Redesigning a nanobody against a bacterial acylphosphatase

The nanobody covered a stretch of β-sheet and adjoining loops on a bacterial acylphosphatase, a surface mixing hydrophobic and charged side chains.

Target sequence: MNDIQAEIIQVYGKVQGVFYRKSTLIEAKKLGLCGWVKNREDGSVQIFAEGSARQLEDLKRWCKKGPAQADVQELISESAPAQFYKSFEIEYSH

Starting nanobody: QVQLQESGGGLVQAGGSLRLSCAASGNTSLIRASGWYRQAPGKEREFVAGISRGGNTNYADSVKGRFTISRDNAKNTVYLQMNSLKPEDTAVYYCAVLAYPVRYPGDLEVYWGQGTQVTVSS

A model of the two together, with the target as the first chain:
Amino acid sequence: MNDIQAEIIQVYGKVQGVFYRKSTLIEAKKLGLCGWVKNREDGSVQIFAEGSARQLEDLKRWCKKGPAQADVQELISESAPAQFYKSFEIEYSH
Amino acid sequence: QVQLQESGGGLVQAGGSLRLSCAASGNTSLIRASGWYRQAPGKEREFVAGISRGGNTNYADSVKGRFTISRDNAKNTVYLQMNSLKPEDTAVYYCAVLAYPVRYPGDLEVYWGQGTQVTVSS
Repeated sequence: MNDIQAEIIQVYGKVQGVFYRKSTLIEAKKLGLCGWVKNREDGSVQIFAEGSARQLEDLKRWCKKGPAQADVQELISESAPAQFYKSFEIEYSH
Repeated sequence: QVQLQESGGGLVQAGGSLRLSCAASGNTSLIRASGWYRQAPGKEREFVAGISRGGNTNYADSVKGRFTISRDNAKNTVYLQMNSLKPEDTAVYYCAVLAYPVRYPGDLEVYWGQGTQVTVSS
């Protein structure tokens, strides 16, 4: 509870149209993280994830590989203030 | 865009108190969460305290019970009340906000202030 941290994770490469968001959802729920994943207009995937430092590190390790059809070229992450989400969801642009 | 201006830093003796302020301007309705981070010389920037849009707060273990984050929505200002200060609290303190940029309202970004120096003497 008092160990909640949050990060914005940006994933670049062949990461859209390859089930990256759905695979991220499955992995984040398995790890016990809250937040969301979405496609960006520039072709990247953006993830906002909240949880323990260990959970966040495990998610980033998975994200560097992604699903089989993905080709991850770069992953950048940054600490962010938590929003205290109660679930992990796929987000769509408005 | 969101612009942030920190104030309230300074020199204080151990055991003393300071109150930091982070005034936000620009498109402040887009802010989803705010926080304070700090960076001591030769160390990585670390989380200190955060407050979400809904009012939930969290604190680093090293400051819990001594520091309090709060927000004044009418002034678009976030505060960090720092009590029982210790020499190890010496750092540059940065305000950060998580917000949607105007151009791409679905994409989150972190915006940082310039920092304010806090020095705690023994």

All structures and outcomes described here were predicted by computation, not measured. Residues are numbered sequentially along each chain, without an antibody numbering scheme. Each design made replacements in the best nanobody so far, the incumbent, and was compared with it.

(1) The S34V and N56W replacements were predicted to hurt binding severely. In the incumbent, S34 in CDR1 grazed target P81, and N56 in CDR2 lay against target F84. With both side chains larger and more hydrophobic, the nanobody could not be placed reliably, so no contacts explained the loss.

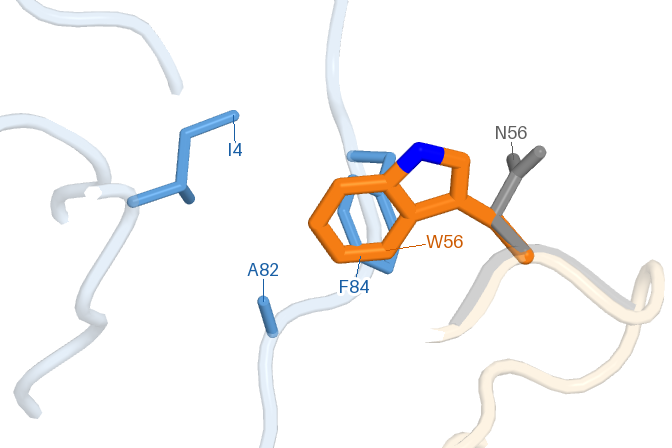
N56W overlaid on the earlier pose, with the old side chain gray, the new one orange, and target I4, A82 and F84 blue. Only one of the repeated predictions is pictured each time, with dashes for its possible hydrogen bonds; the text goes by what most predictions agree on, which may be fewer bonds.

(2) Judged against the incumbent, the design with N56R and D107Y had a firmer predicted hold. R56 still rested on target F84. In CDR3, Y107 exchanged salt bridges to target K38 and R40 for packing against R40 and E41 and a hydrogen bond to the E41 backbone. Either replacement could have supplied the gain, and both were carried forward.

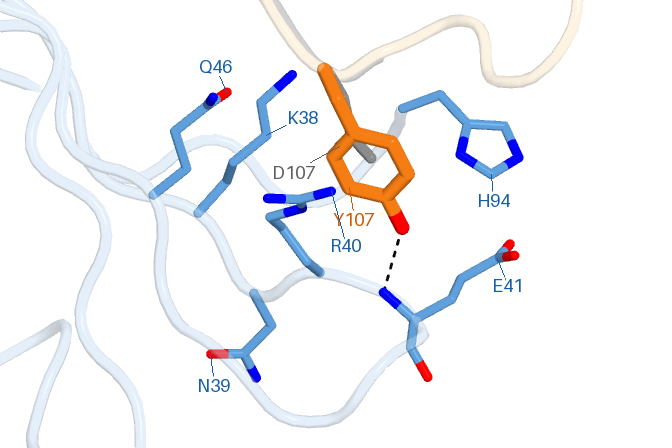
D107Y beside target K38, R40 and E41.

(3) Engineered into the new incumbent, R56V and L108W greatly loosened modelled binding. V56 kept contact with target F84. In CDR3, leucine 108 had touched target W36 and F48, whereas tryptophan reached only W36 of that pair. Binder R32 and V110 also lost packing against target Q83 and I8, respectively, suggesting that the bulky ring may have disturbed the wider fit.

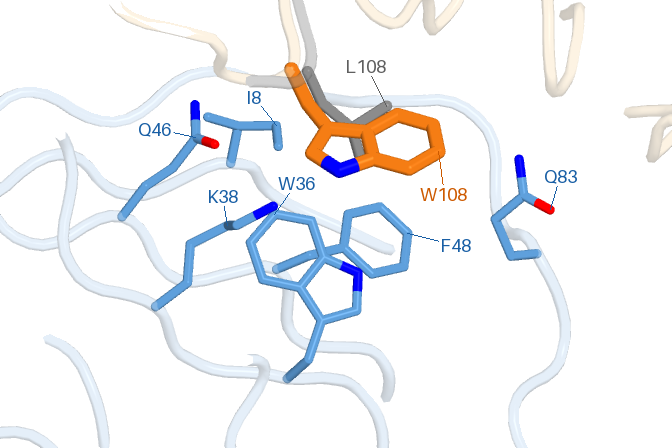
L108W beside target W36, Q46 and F48.

(4) Together, S34D, N58L and Y59S were expected to hurt binding badly. N58 in CDR2 had hydrogen-bonded to the backbone of target I4 while leaning on F84, and a leucine side chain cannot form that bond. Binder S34 and Y59 had made little or no contact. No dependable pose emerged, leaving the cause uncertain.

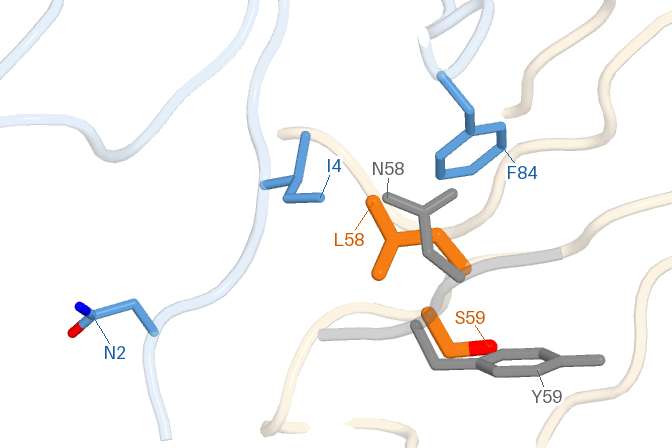
N58L and Y59S with target N2, I4 and F84.

(5) With A33S, N58G and Y107P, the predicted hold was far looser than the incumbent's. S33 in CDR1 gained hydrogen bonds to the backbone of target P81 and A82. However, G58 lost the bond to target I4, and P107 gave up the tyrosine's packing and its bond to target E41. These losses apparently outweighed the new bonds.

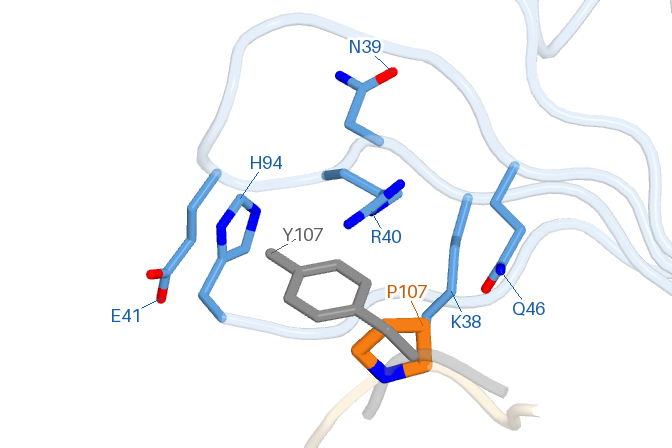
Y107P near target K38, R40, E41 and Q46.

(6) Introducing R32Q, R56S and N58G loosened computed binding sharply. R32 in CDR1 had both packed against and hydrogen-bonded to target Q83, which the shorter glutamine only brushed. S56 still met target F84, but G58, lacking a side chain, scarcely reached that ring and made no bond to I4.

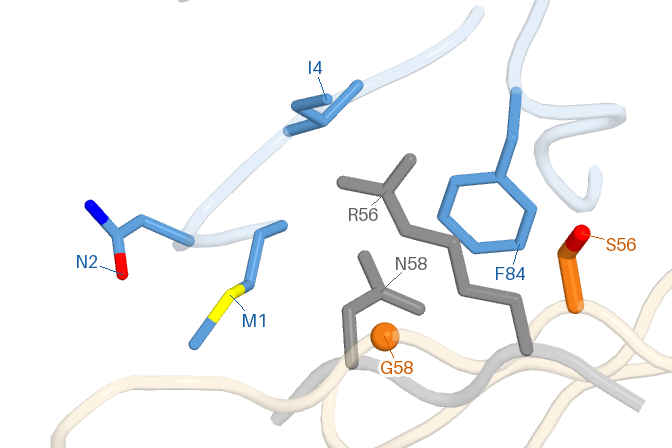
N58G and R56S near target M1, I4 and F84.

(7) The combination of R32F, R56S and P105V greatly hurt predicted binding. Phenylalanine could not reproduce the arginine side chain's hydrogen bond to target Q83, serine shortened the residue beside target F84, and P105 in CDR3 had had no lasting partner. The modelled complex was too uncertain to show which mattered.

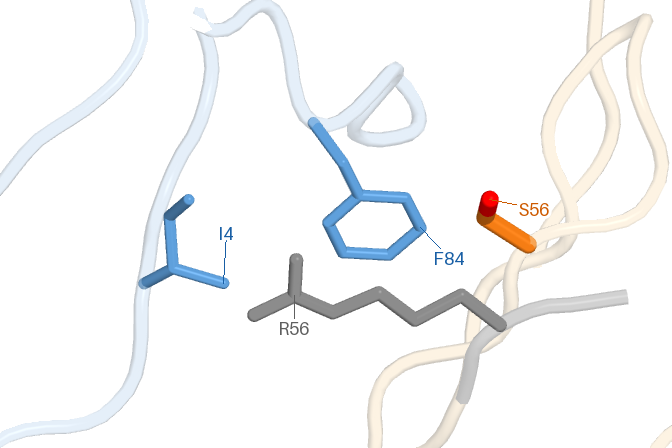
R56S with target I4 and F84.

(8) Compared with the incumbent, the Y107A and L108E design had a looser modelled hold. Alanine surrendered the packing against target R40 and E41. E108 kept contact with target W36 and its own backbone's hydrogen bond to Q46, but brought a negative charge near target E91, probably an unfavorable pairing.

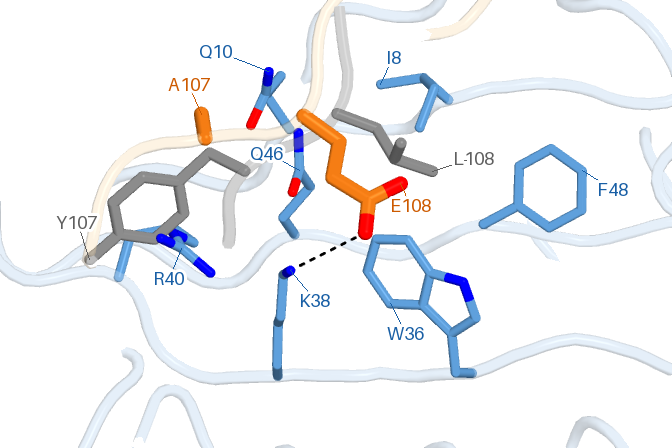
L108E and Y107A among target W36, R40, Q46 and F48.

(9) Built into the incumbent, R56K, N58V and L98F were predicted to loosen binding greatly. L98 in CDR3 had nestled among target I8, F48, P81 and Q83, where a rigid ring might not fit, and valine removed the amide that bonded to target I4. Without a trustworthy pose, both explanations remained conjecture.

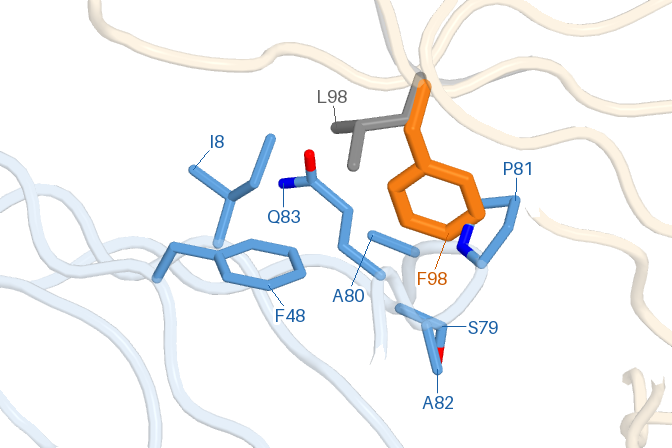
L98F overlaid on the earlier pose, among target I8, F48, P81 and Q83.

(10) The N58D and G106W pair hurt computed binding severely. Aspartate resembles asparagine in shape, but its side chain cannot donate a hydrogen bond, which may have mattered beside target I4. Tryptophan added bulk in CDR3 where the glycine backbone had bonded to target K38. No reliable binding arrangement was found.

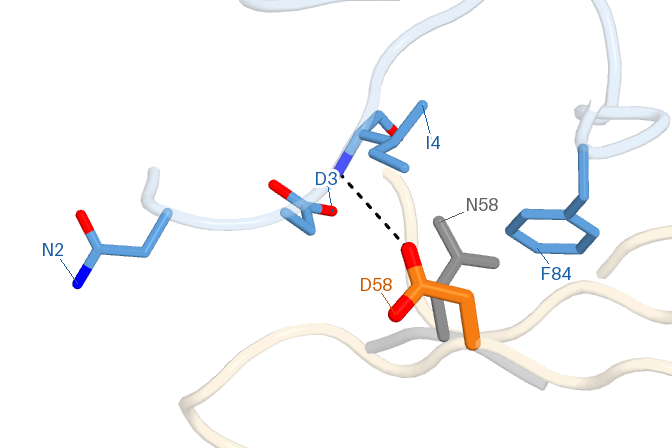
N58D with target D3, I4 and F84.

(11) Against the incumbent, the design carrying N58F and Y59N was expected to hold far more loosely. Its placement was again unresolved. Since binder Y59 had made no consistent contact, losing the bond from N58 to target I4 was a plausible cause, although Y59 might have supported the nanobody's own fold.

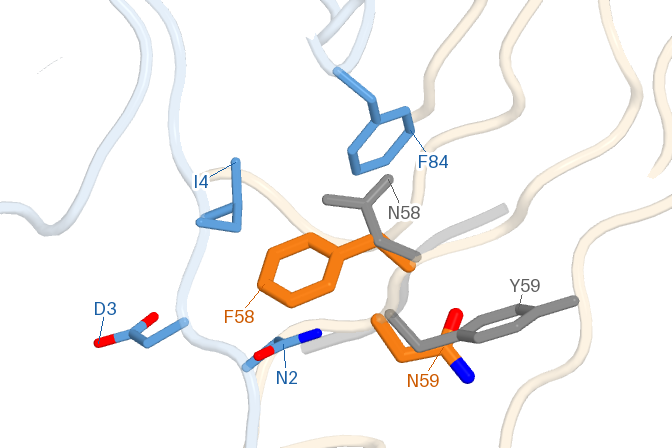
N58F and Y59N with target N2, I4 and F84.

(12) Installing S52A, E109D and V110I loosened predicted binding greatly. A52 in CDR2 retained contact with target Q83 and F84, as did I110 in CDR3 with target I8, E78 and A80. Binder E109 had merely skimmed I8, whereas D109 sat near target E78, so charge repulsion may have contributed.

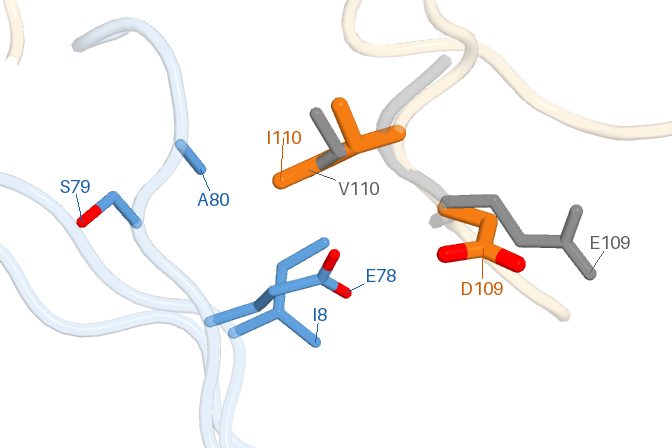
V110I and E109D beside target I8, E78 and A80.

(13) The S52R and Y59T replacements hurt modelled binding. Like serine, R52 lay against target F84, but it hydrogen-bonded to the Q83 backbone instead of packing against that residue. Binder R32 also lost its Q83 packing while gaining a bond through its own backbone, and position 59 stayed uninvolved. Extra hydrogen bonds thus did not ensure improvement.

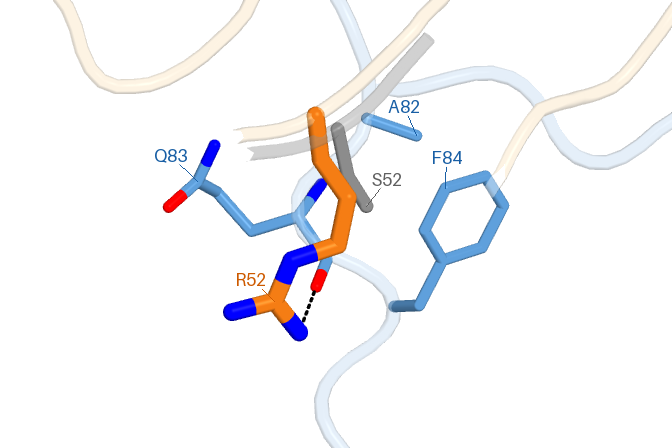
S52R beside target A82, Q83 and F84.

(14) Judged against the incumbent, the design with Y100G, P101S and Y107D had a firmer computed hold. The restored D107 recovered its salt bridges to target K38 and R40. Positions 100 and 101 had no persistent target contact before or after, yet binder Y104 newly met target H94, perhaps because CDR3 could bend differently. Binder S52 and L108 lost contact with target Q83 and F48, respectively. All three replacements were carried forward, their separate contributions unknown.

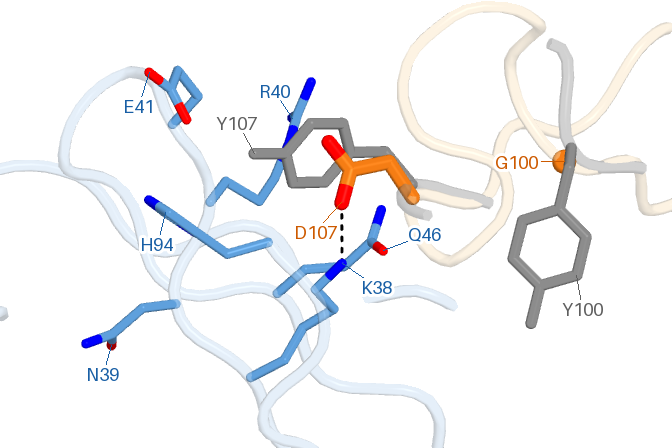
Y107D and Y100G with target K38, R40, E41 and H94.

(15) Engineered into this incumbent, L98Y and V110K greatly loosened predicted binding. Both reached target E78, Y98 by a hydrogen bond and K110 by a salt bridge. However, position 98 left target F48 and Q83, position 110 left I8 and A80, and the nanobody shifted. Polar links seemed a poor substitute for the original packing.

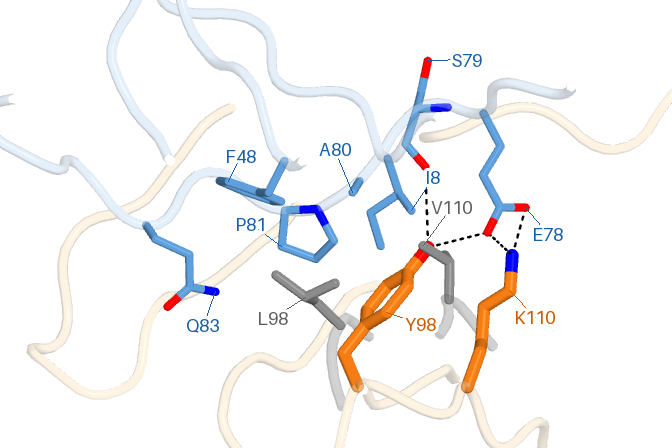
L98Y and V110K among target I8, F48, E78 and A80.

(16) Together, R32Q, N58G and L108Y were predicted to hurt binding badly. Y108 preserved the leucine's contacts with target W36 and Q46, but Q32 hardly reached target Q83 and G58 lacked the bond to target I4. Binder Y104 also came away from target E41 and H94.

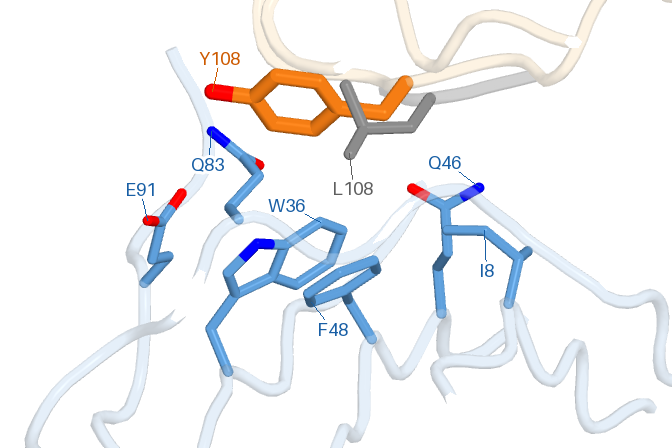
L108Y near target W36, Q46, F48 and E91.

(17) With S52Y and L108Y, the modelled hold was far looser than the incumbent's. Y52 touched target Q83 as well as F84, and Y108 kept the leucine's partners, while binder Y104 lost target H94. These modest differences did not explain so large a decline.

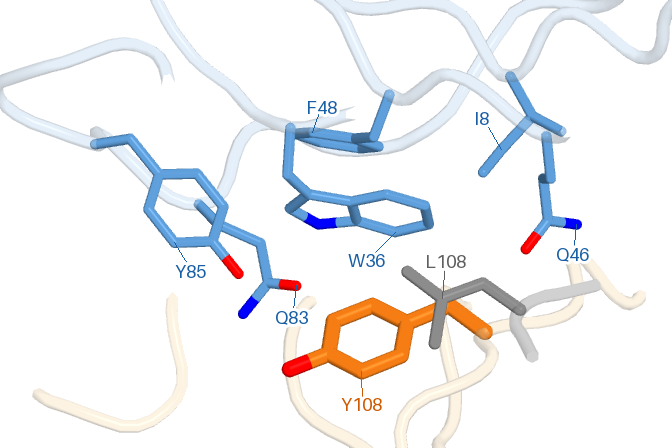
L108Y near target W36, Q46, F48 and Y85.

Design 14 was the best overall, with a confidently modelled interface and far better predicted binding than the start. Its net replacements were N56R, Y100G and P101S.

Final nanobody: QVQLQESGGGLVQAGGSLRLSCAASGNTSLIRASGWYRQAPGKEREFVAGISRGGRTNYADSVKGRFTISRDNAKNTVYLQMNSLKPEDTAVYYCAVLAGSVRYPGDLEVYWGQGTQVTVSS

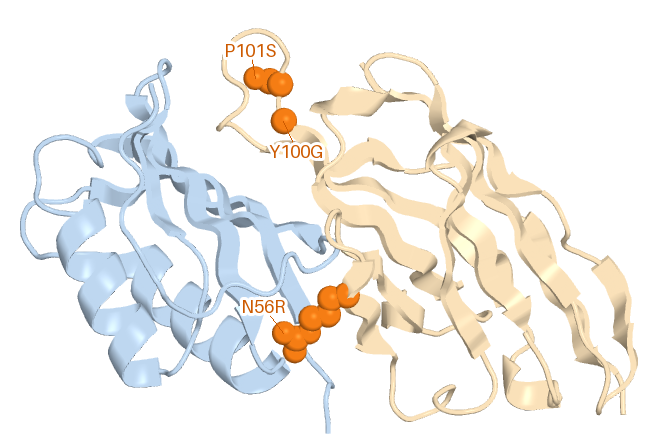
The final complex, with the target pale blue, the binder pale orange and side chains differing from the start as orange spheres.

The predictions favored moderately sized aliphatic side chains in CDR3: L98 against target I8, F48 and P81, L108 against W36, and V110 against I8 and A80. Around them, they favored the N58 amide at the target I4 backbone, R32 on target Q83, and a small S52 with R56 beside target F84. Framework Y37 and W112 supplied hydrogen bonds to target A80 and E78. Binder position 107 appeared in improved designs as either tyrosine or aspartate, with the best combining aspartate, facing target K38 and R40, with G100 and S101.

Designs fared worse in prediction when they replaced N58 or S52, put aromatic rings at 98 or 108, or brought acidic groups close to target E78 or E91. Because every design combined replacements, these preferences remained inferences about individual positions.